Researcher: This site mixes exposed charges with nonpolar patches across helices, strands and loops, so a binder has to cover greasy surface without stranding a charge. The target is a bacterial GIY-YIG domain-containing protein, possibly just one domain of it: MEIKAYMYVLECSDGSLYTGYTTDVKKRVDTHNAGKGAKYTRARLPVTLLYQEEFPDKPSAMSAETLFKRKTRQQKLEYIADKKK

The starting binder is an antibody Fv: VH: DVQLQESGPSLVKPSQTLSLTCSVTGDSVASHAWSWIRKFPGNRLEYMGYVLSNGNTYYNPSLKSRISITRDTSKNQYYLDLNSVTTEDTATYYCANFFLDYWGQGTLVTVSA VL: DIVLTQSPATLSVTPGNSVSLSCRASQSVGDFLHWYQQKSHESPRLLIKYASLRLSGIPSRFSGSGSGTDFTLSINSVETEDFGMYFCQQRASKLQTFGGGTKLEIK

Computed backbone of the complex, before any changes:
């Protein structure tokens, strides 16, 4: 059984960044924009996908999410830029 | 993927209302936020306003309540109405999403007697 | 309103050479500064978000830098397809504004 998981980063309406994990990025973004996502994003709609990264399982994606959340905004943007190379 | 297409008249007389439609495919108008932008002769871009997924709007103060942005979610369309136009409103009008990464092709509207 | 001033207004370049385009904001916009390309008879194309984040599908010869009030778009080894208008745009305020543009033309 292949279960793909993702860490994802949203750009919010105020320019802030939100990080999460999911198995279905498009569905999760739609959930956020419907106002049924996290409290943080509900206050900052609309949101759009800025970055996603695939991992082999949920624990790996959750670990990546945790490490990414520790970054400063500048570090987050630099990380995304380096990964897109 | 998301595609946007403007439609409406290319010629409008002064004092009339300029009305444009944006038809959206590949995503739901009801689920996202959408913008109108215009480009004047001489290449100046002006952000006109947006409508959010909950129906709330924001309008550029320079348009002084002449502007209205509305939606018809059953048709997957949103609209621009600009009242009391003058020749200064001659521009190419674009629909776009809120984040301005998806744009329509643009439609030139000339305001002339 | 936050005013964005782009310079130069016109930049003439021979293909293969590198250029830098300037955008200056009347007050700090942090990194909430984006770059667009617009060729004749086309809609604007988003190149770079947040001063330096190049979008997928944008050639690596495009890069952005800066923060606060001073921003630069660099194009290394300009190609003929790069000629056109370039606009900066800020989203630090609720009223989004655009720079007046820089026209990149063949020398």
């Amino acid at each position: 059984m292949e279960i793909k998981a993702y860490m994802y980063v949203l750009e919010c309406s105020d320019g802030s960044l939100y990080t999460g994990y999911t198995t279905d990025v498009k569905k999760r973004v739609d959930t956020h924009n419907a106002g049924k996502g996290a409290k943080y994003t509900r206050a900052r709609l609309p949101v759009t996908l800025l970055y996603q990264e695939e991992f082999p399982d949920k624990p790996s994606a959750m670990s990546a999410e945790t490490l990414f959340k520790r970054k400063t905004r500048q570090q987050k943007l630099e990380y995304i830029a380096d990964k897109k190379k | 993927d998301v595609q946007l297409q403007e439609s409406g008249p290319s010629l409008v007389k002064p004092s009339q209302t300029l009305s444009l439609t944006c038809s959206v495919t590949g995503d739901s108008v009801a689920s996202h936020a959408w913008s109108w932008i215009r480009k004047f002769p001489g290449n100046r871009l002006e952000y006109m306003g947006y409508v959010l997924s909950n129906g709330n709007t924001y309008y550029n103060p320079s348009l002084k309540s002449r502007i209205s942005i509305t939606r018809d979610t059953s048709k997957n369309q949103y609209y621009l109405d600009l009242n009391s136009v003058t020749t200064e409103d001659t521009a190419t009008y674009y629909c776009a999403n809120f984040f301005l990464d998806y744009w329509g092709q643009g439609t030139l509207v000339t305001v002339s007697a | 309103d936050i005013v964005l001033t782009q310079s130069p207004a016109t930049l003439s370049v021979t293909p293969g050479n590198s250029v830098s385009l300037s955008c200056r904001a009347s007050q700090s916009v942090g990194d909430f500064l984006h770059w667009y390309q617009q060729k004749s008879h086309e809609s604007p194309r988003l190149l770079i978000k947040y001063a330096s984040l190049r979008l997928s599908g944008i050639p690596s010869r495009f890069s952005g830098s800066g923060s606060g009030t001073d921003f630069t778009l660099s194009i290394n080894s300009v190609e003929t397809e790069d000629f056109g208008m370039y606009f900066c745009q800020q989203r630090a305020s609720k009223l989004q504004t655009f720079g007046g543009g820089t026209k990149l033309e063949i020398k």

Numbering runs sequentially along each chain. Binder residues carry VH or VL, and the others belong to the target. How does the Fv sit?

Modeller: Every structure and binding effect here is a computed prediction, with nothing measured. VH F98 and F99 lie against the target around S13 and P46. VL K49, Y50 and R91 surround E11, while VL D31, F32 and L53 meet the helical surface from R73 to A81. Each round is compared with the working design, the best so far.

Researcher: True or false: S to R at position 31 of VH is predicted to weaken binding.

Modeller: False, predicted binding is stronger, and this becomes the working design. The serine only grazes N33, whereas arginine also reaches toward D30. The contact is light, but a positive charge near that acid plausibly helps.

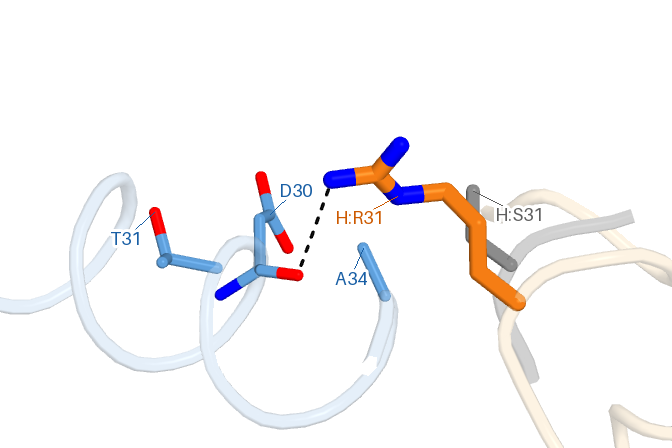
S to R at VH position 31 near D30, T31 and A34, with the old side chain gray, the new one orange and target residues blue. Throughout, dashed lines are the polar contacts of just the one model drawn; some don't hold up in repeat predictions, and the text doesn't count them.

Researcher: Is Y to D at position 50 of VL predicted to strengthen or weaken binding?

Modeller: To weaken it greatly, so the tyrosine stays. It hydrogen-bonds to E11 and rests against E11, G15 and L77. The aspartate variant has no reliable placement, probably because it trades a ring for a negative charge beside an acid.

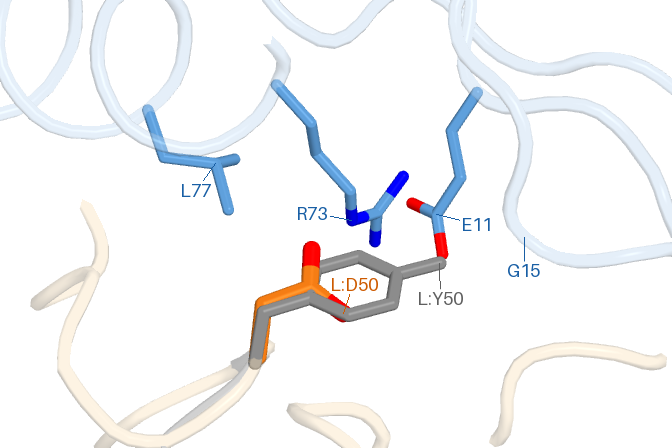
Y to D at VL position 50, overlaid on the earlier pose, with E11, G15, R73 and L77.

Researcher: Say whether F to L at position 99 of VH hurts or helps in the model.

Modeller: It hurts badly and is dropped. This CDR-H3 ring spreads across E11, C12, P46, V47 and T48. With leucine, no convincing complex emerges, suggesting that a smaller greasy side chain cannot fill the space.

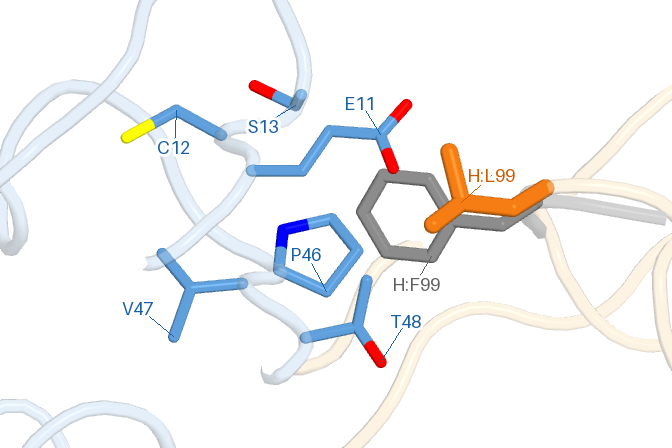
F to L at VH position 99, overlaid on the earlier pose, with E11, C12, S13 and P46 to T48.

Researcher: True or false: Y to F at position 50 and S to W at position 56, both in VL, weaken predicted binding.

Modeller: False, it becomes much stronger, and both are kept. VL F50 gives up the hydrogen bond to E11, retains the packing and adds L50. VL W56 merely brushes K84, as the serine does. Better nonpolar packing is a possible explanation, but neither replacement can take the credit alone.

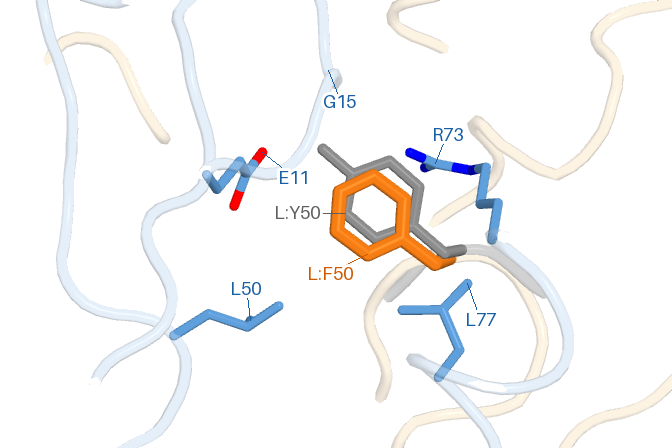
Y to F at VL position 50, with E11, G15, L50, R73 and L77.

Researcher: Should F to I at position 98 of VH strengthen or weaken binding?

Modeller: It is predicted to weaken it sharply, so it is discarded. The phenylalanine lies against S13 and P46, while the isoleucine variant has no trustworthy pose. Flat rings stack well on proline, which a branched side chain may fail to imitate.

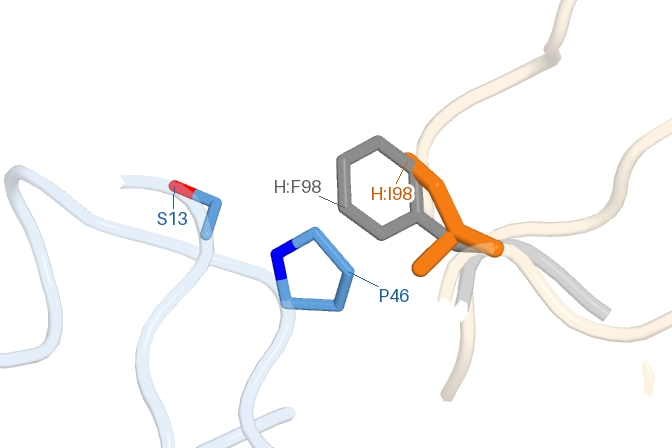
F to I at VH position 98, with S13 and P46.

Researcher: Does K to E at position 49 of VL hurt or help predicted binding?

Modeller: It hurts severely, and the lysine stays. Although a framework residue, it forms a salt bridge with E11. Glutamate would turn that attraction into repulsion, a likely reason the model cannot settle on a complex.

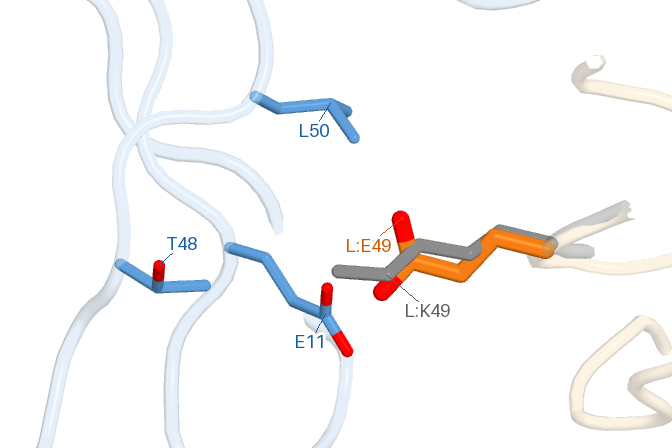
K to E at VL position 49, overlaid on the earlier pose, with E11, T48 and L50.

Researcher: True or false: L to K at position 53 of VL makes a weaker binder in the model.

Modeller: True, far weaker, so it is set aside. The leucine nestles against L50, I80 and A81. The lysine variant finds no dependable pose, presumably because this nonpolar patch offers its charge no partner.

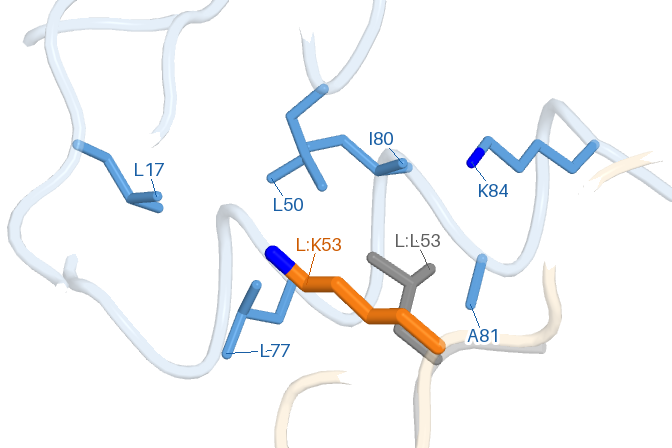
L to K at VL position 53, overlaid on the earlier pose, with L17, L50, L77, I80, A81 and K84.

Researcher: Is D to Q at position 31 of VL expected to strengthen or weaken binding?

Modeller: To weaken it greatly, and the aspartate stays. Its salt bridge with R73 gives way to a glutamine hydrogen bond with Q74. That neutral contact seems a poor substitute for the charge pair.

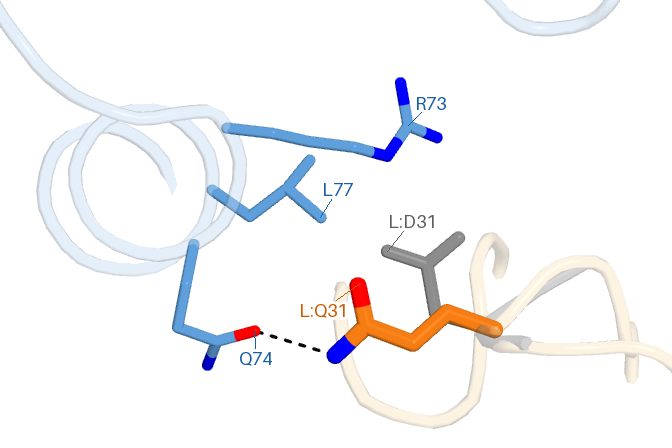
D to Q at VL position 31, with R73, Q74 and L77.

Researcher: Say whether F to I at position 32 of VL hurts or helps the prediction.

Modeller: It helps and joins the working design. The ring presses on G15 and R73, whereas isoleucine only skims them and D14. Meanwhile VL R91 gains a hydrogen bond to the S13 backbone. The smaller side chain may let its neighbour settle in.

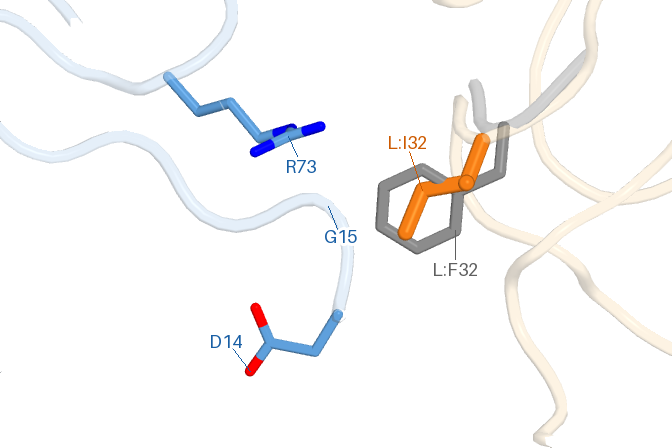
F to I at VL position 32, with D14, G15 and R73.

Researcher: True or false: R to Y at position 31 of VH, with F to Y at position 50 of VL, weakens predicted binding.

Modeller: True, and neither is kept. In the working design VH R31 now forms a salt bridge with D30, while tyrosine there just grazes N33. VL Y50 regains the hydrogen bond to E11 but loses L50, and VL K49 adds packing against E11. Either replacement could be responsible.

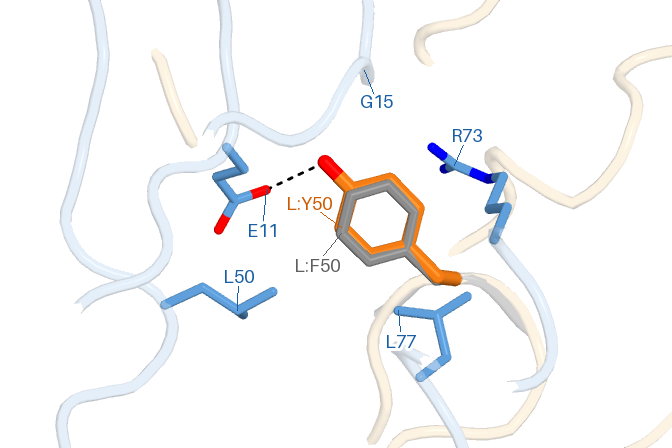
F to Y at VL position 50, with E11, G15, L50, R73 and L77.

Researcher: Are R to G at position 31 and F to L at position 99, both in VH, predicted to strengthen or weaken binding?

Modeller: To weaken it greatly, so both are dropped. Glycine forfeits the D30 salt bridge. Leucine holds E11 and T48 but lets go of C12, S13, P46 and V47, though VH L52 picks up P46. The shrunken footprint fits the earlier result for leucine alone.

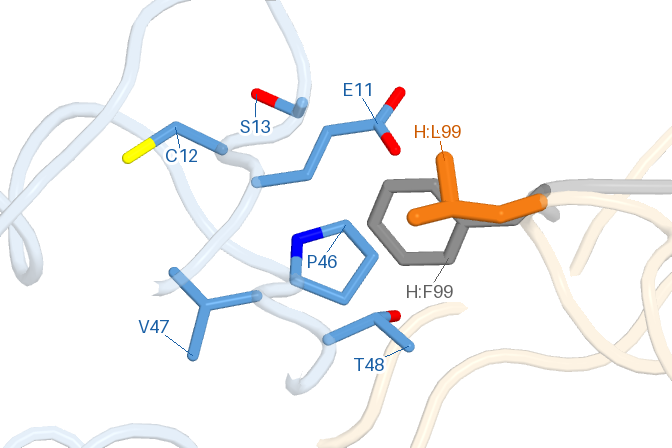
F to L at VH position 99, with E11, C12, S13 and P46 to T48.

Researcher: Does F to N at position 50 of VL hurt or help in the model?

Modeller: It hurts a great deal, and the ring stays. Phenylalanine covers E11, G15, L50 and L77, while asparagine makes only glancing contact with E11, R73 and L77. VL I32 closes on G15, but a small polar amide appears ill suited to the leucines.

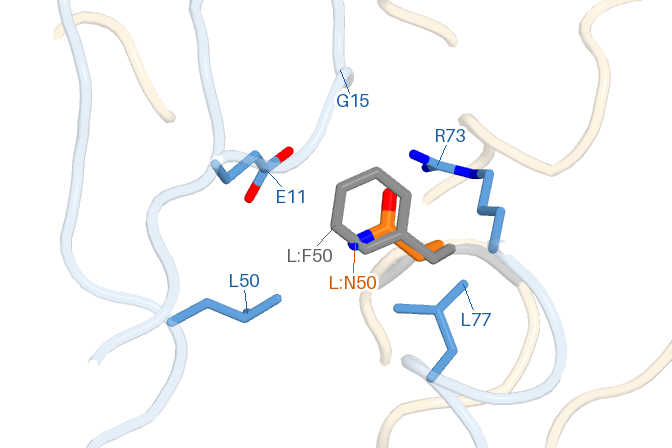
F to N at VL position 50, with E11, G15, L50, R73 and L77.

Researcher: True or false: L to F at position 52 and S to R at position 53, both in VH, weaken predicted binding.

Modeller: False, it barely shifts, and the working design stands. Both original CDR-H2 residues make only faint contact. VH F52 now leans on L45 and P46, and VH R53 pairs with D30 and lies along N33 and A34. VL I32 gains G15, but VL L53 slips off L50. The added contacts bring no clear net benefit.

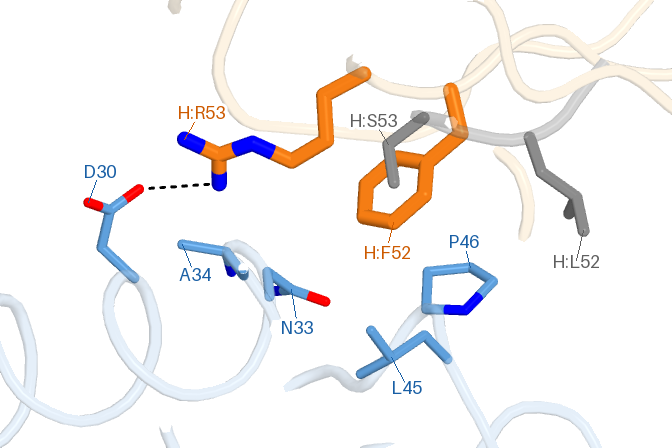
L to F at VH position 52 and S to R at VH position 53, with D30, N33, A34, L45 and P46.

Researcher: Should F to W at position 99 of VH, with D to Q at position 31 of VL, strengthen or weaken binding?

Modeller: The pair is predicted to weaken it and is left out. Tryptophan covers the same residues as phenylalanine. Glutamine exchanges R73 for Q74 and L77, while VL F50 loses G15 and VL R91 loses its S13 hydrogen bond. Glutamine is suspect from its earlier round, so tryptophan's own effect remains open.

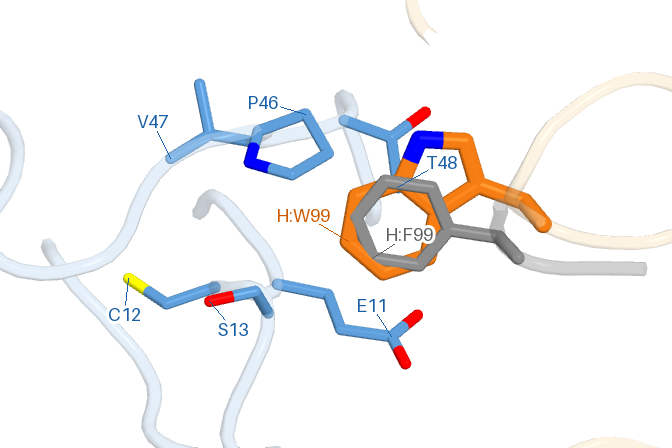
F to W at VH position 99, with E11, C12, S13 and P46 to T48.

Researcher: Say whether F to L at position 98 of VH hurts or helps predicted binding.

Modeller: It hurts badly and is discarded. Leucine keeps P46 but loses S13. Together with the isoleucine result, this suggests that spanning both takes a ring.

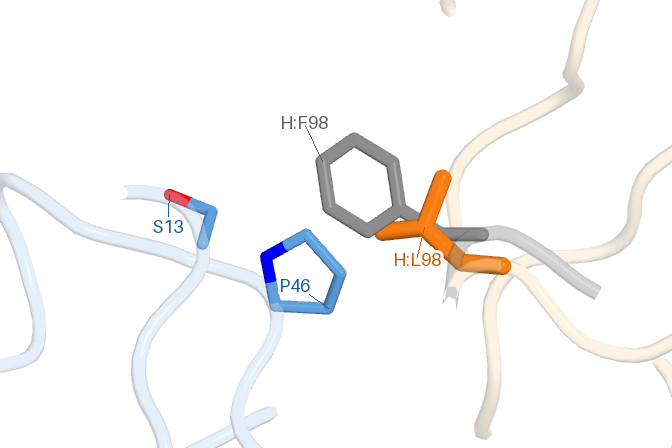
F to L at VH position 98, with S13 and P46.

Researcher: True or false: F to L at position 99 of VH, with D to Y at position 31 of VL, weakens binding in the model.

Modeller: True, by a wide margin, and neither is kept. The pair removes both the broad CDR-H3 ring contact and the R73 salt bridge, and no credible complex results. Leucine already fares poorly alone, so this says little about the tyrosine.

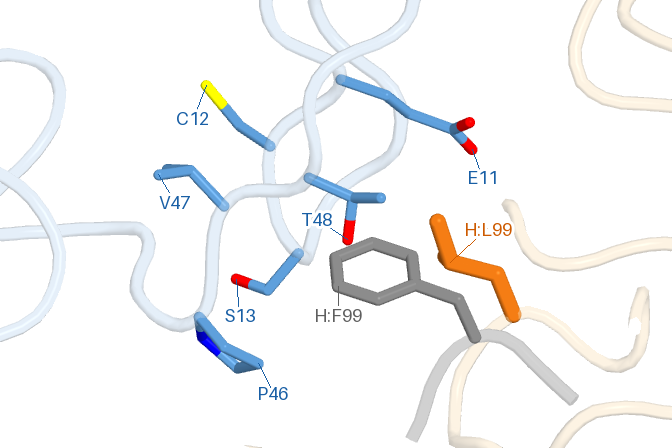
F to L at VH position 99, with E11, C12, S13 and P46 to T48.

Researcher: Is F to Y at position 98 of VH predicted to strengthen or weaken binding?

Modeller: Neither, it stays about the same, so phenylalanine remains. Tyrosine preserves the packing against S13 and P46 and hydrogen-bonds to the S13 backbone. VH L52 also gains P46, and VH S53 bonds to the N33 backbone. The ring seems to be what matters.

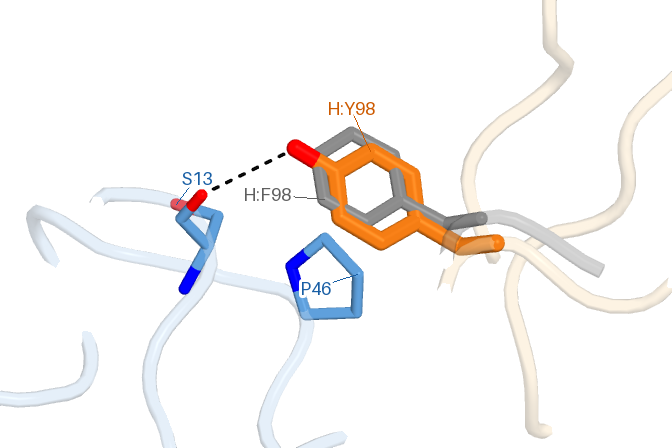
F to Y at VH position 98, with S13 and P46.

Researcher: Does F to G at position 50 of VL hurt or help the prediction?

Modeller: It hurts and is dropped. Glycine makes no lasting contact, and VL L53 also leaves L50, I80 and A81, so the ring may support its neighbour. VH L52 gains L45 and P46, while VH R31 nears the like-charged K26. The contacts don't explain why glycine costs less than asparagine.

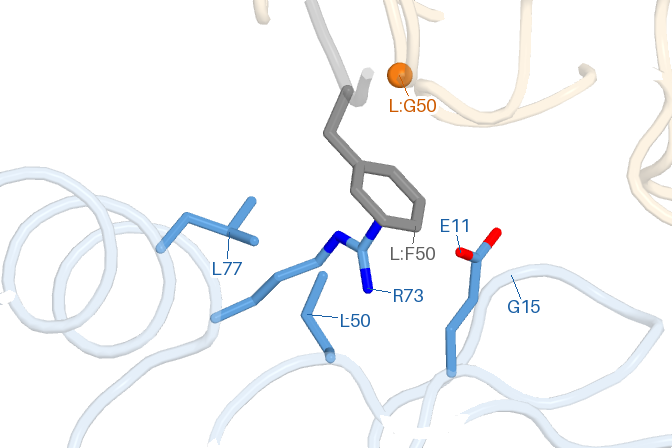
F to G at VL position 50, with E11, G15, L50, R73 and L77.

Researcher: Which design is best overall?

Modeller: The one from round nine, predicted to bind far better than the start, with a confidently modelled interface. It carries S to R at position 31 of VH and, in VL, F to I at position 32, Y to F at position 50 and S to W at position 56: VH: DVQLQESGPSLVKPSQTLSLTCSVTGDSVARHAWSWIRKFPGNRLEYMGYVLSNGNTYYNPSLKSRISITRDTSKNQYYLDLNSVTTEDTATYYCANFFLDYWGQGTLVTVSA VL: DIVLTQSPATLSVTPGNSVSLSCRASQSVGDILHWYQQKSHESPRLLIKFASLRLWGIPSRFSGSGSGTDFTLSINSVETEDFGMYFCQQRASKLQTFGGGTKLEIK

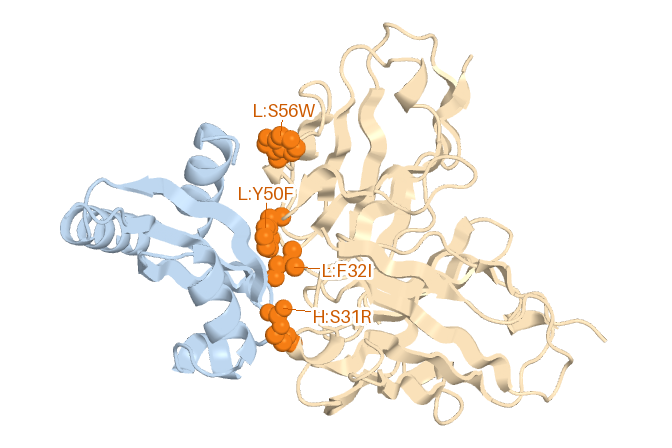
The final complex, with the target pale blue, the binder pale orange and side chains that differ from the start as orange spheres.

Researcher: What does this target want from a binder?

Modeller: The predictions favor aromatic rings at the core: phenylalanine at VH 99 over the E11 to S13 and P46 to T48 stretches, phenylalanine or tyrosine at VH 98, and a ring at VL 50, where the best design has phenylalanine. VL L53 suits the nonpolar patch of L50, I80 and A81, and VL 32 does better with isoleucine than phenylalanine.

They also favor complementary charges: VL K49 and R91 at E11, VL D31 at R73, and VH R31 at D30. The value of VL W56 is unresolved, and VL R54 still sits near the like-charged K84. They argue against aliphatic replacements for the CDR-H3 rings, small or polar residues in place of the VL 50 ring, acids beside E11, lysine on the nonpolar patch, and giving up the R73 salt bridge.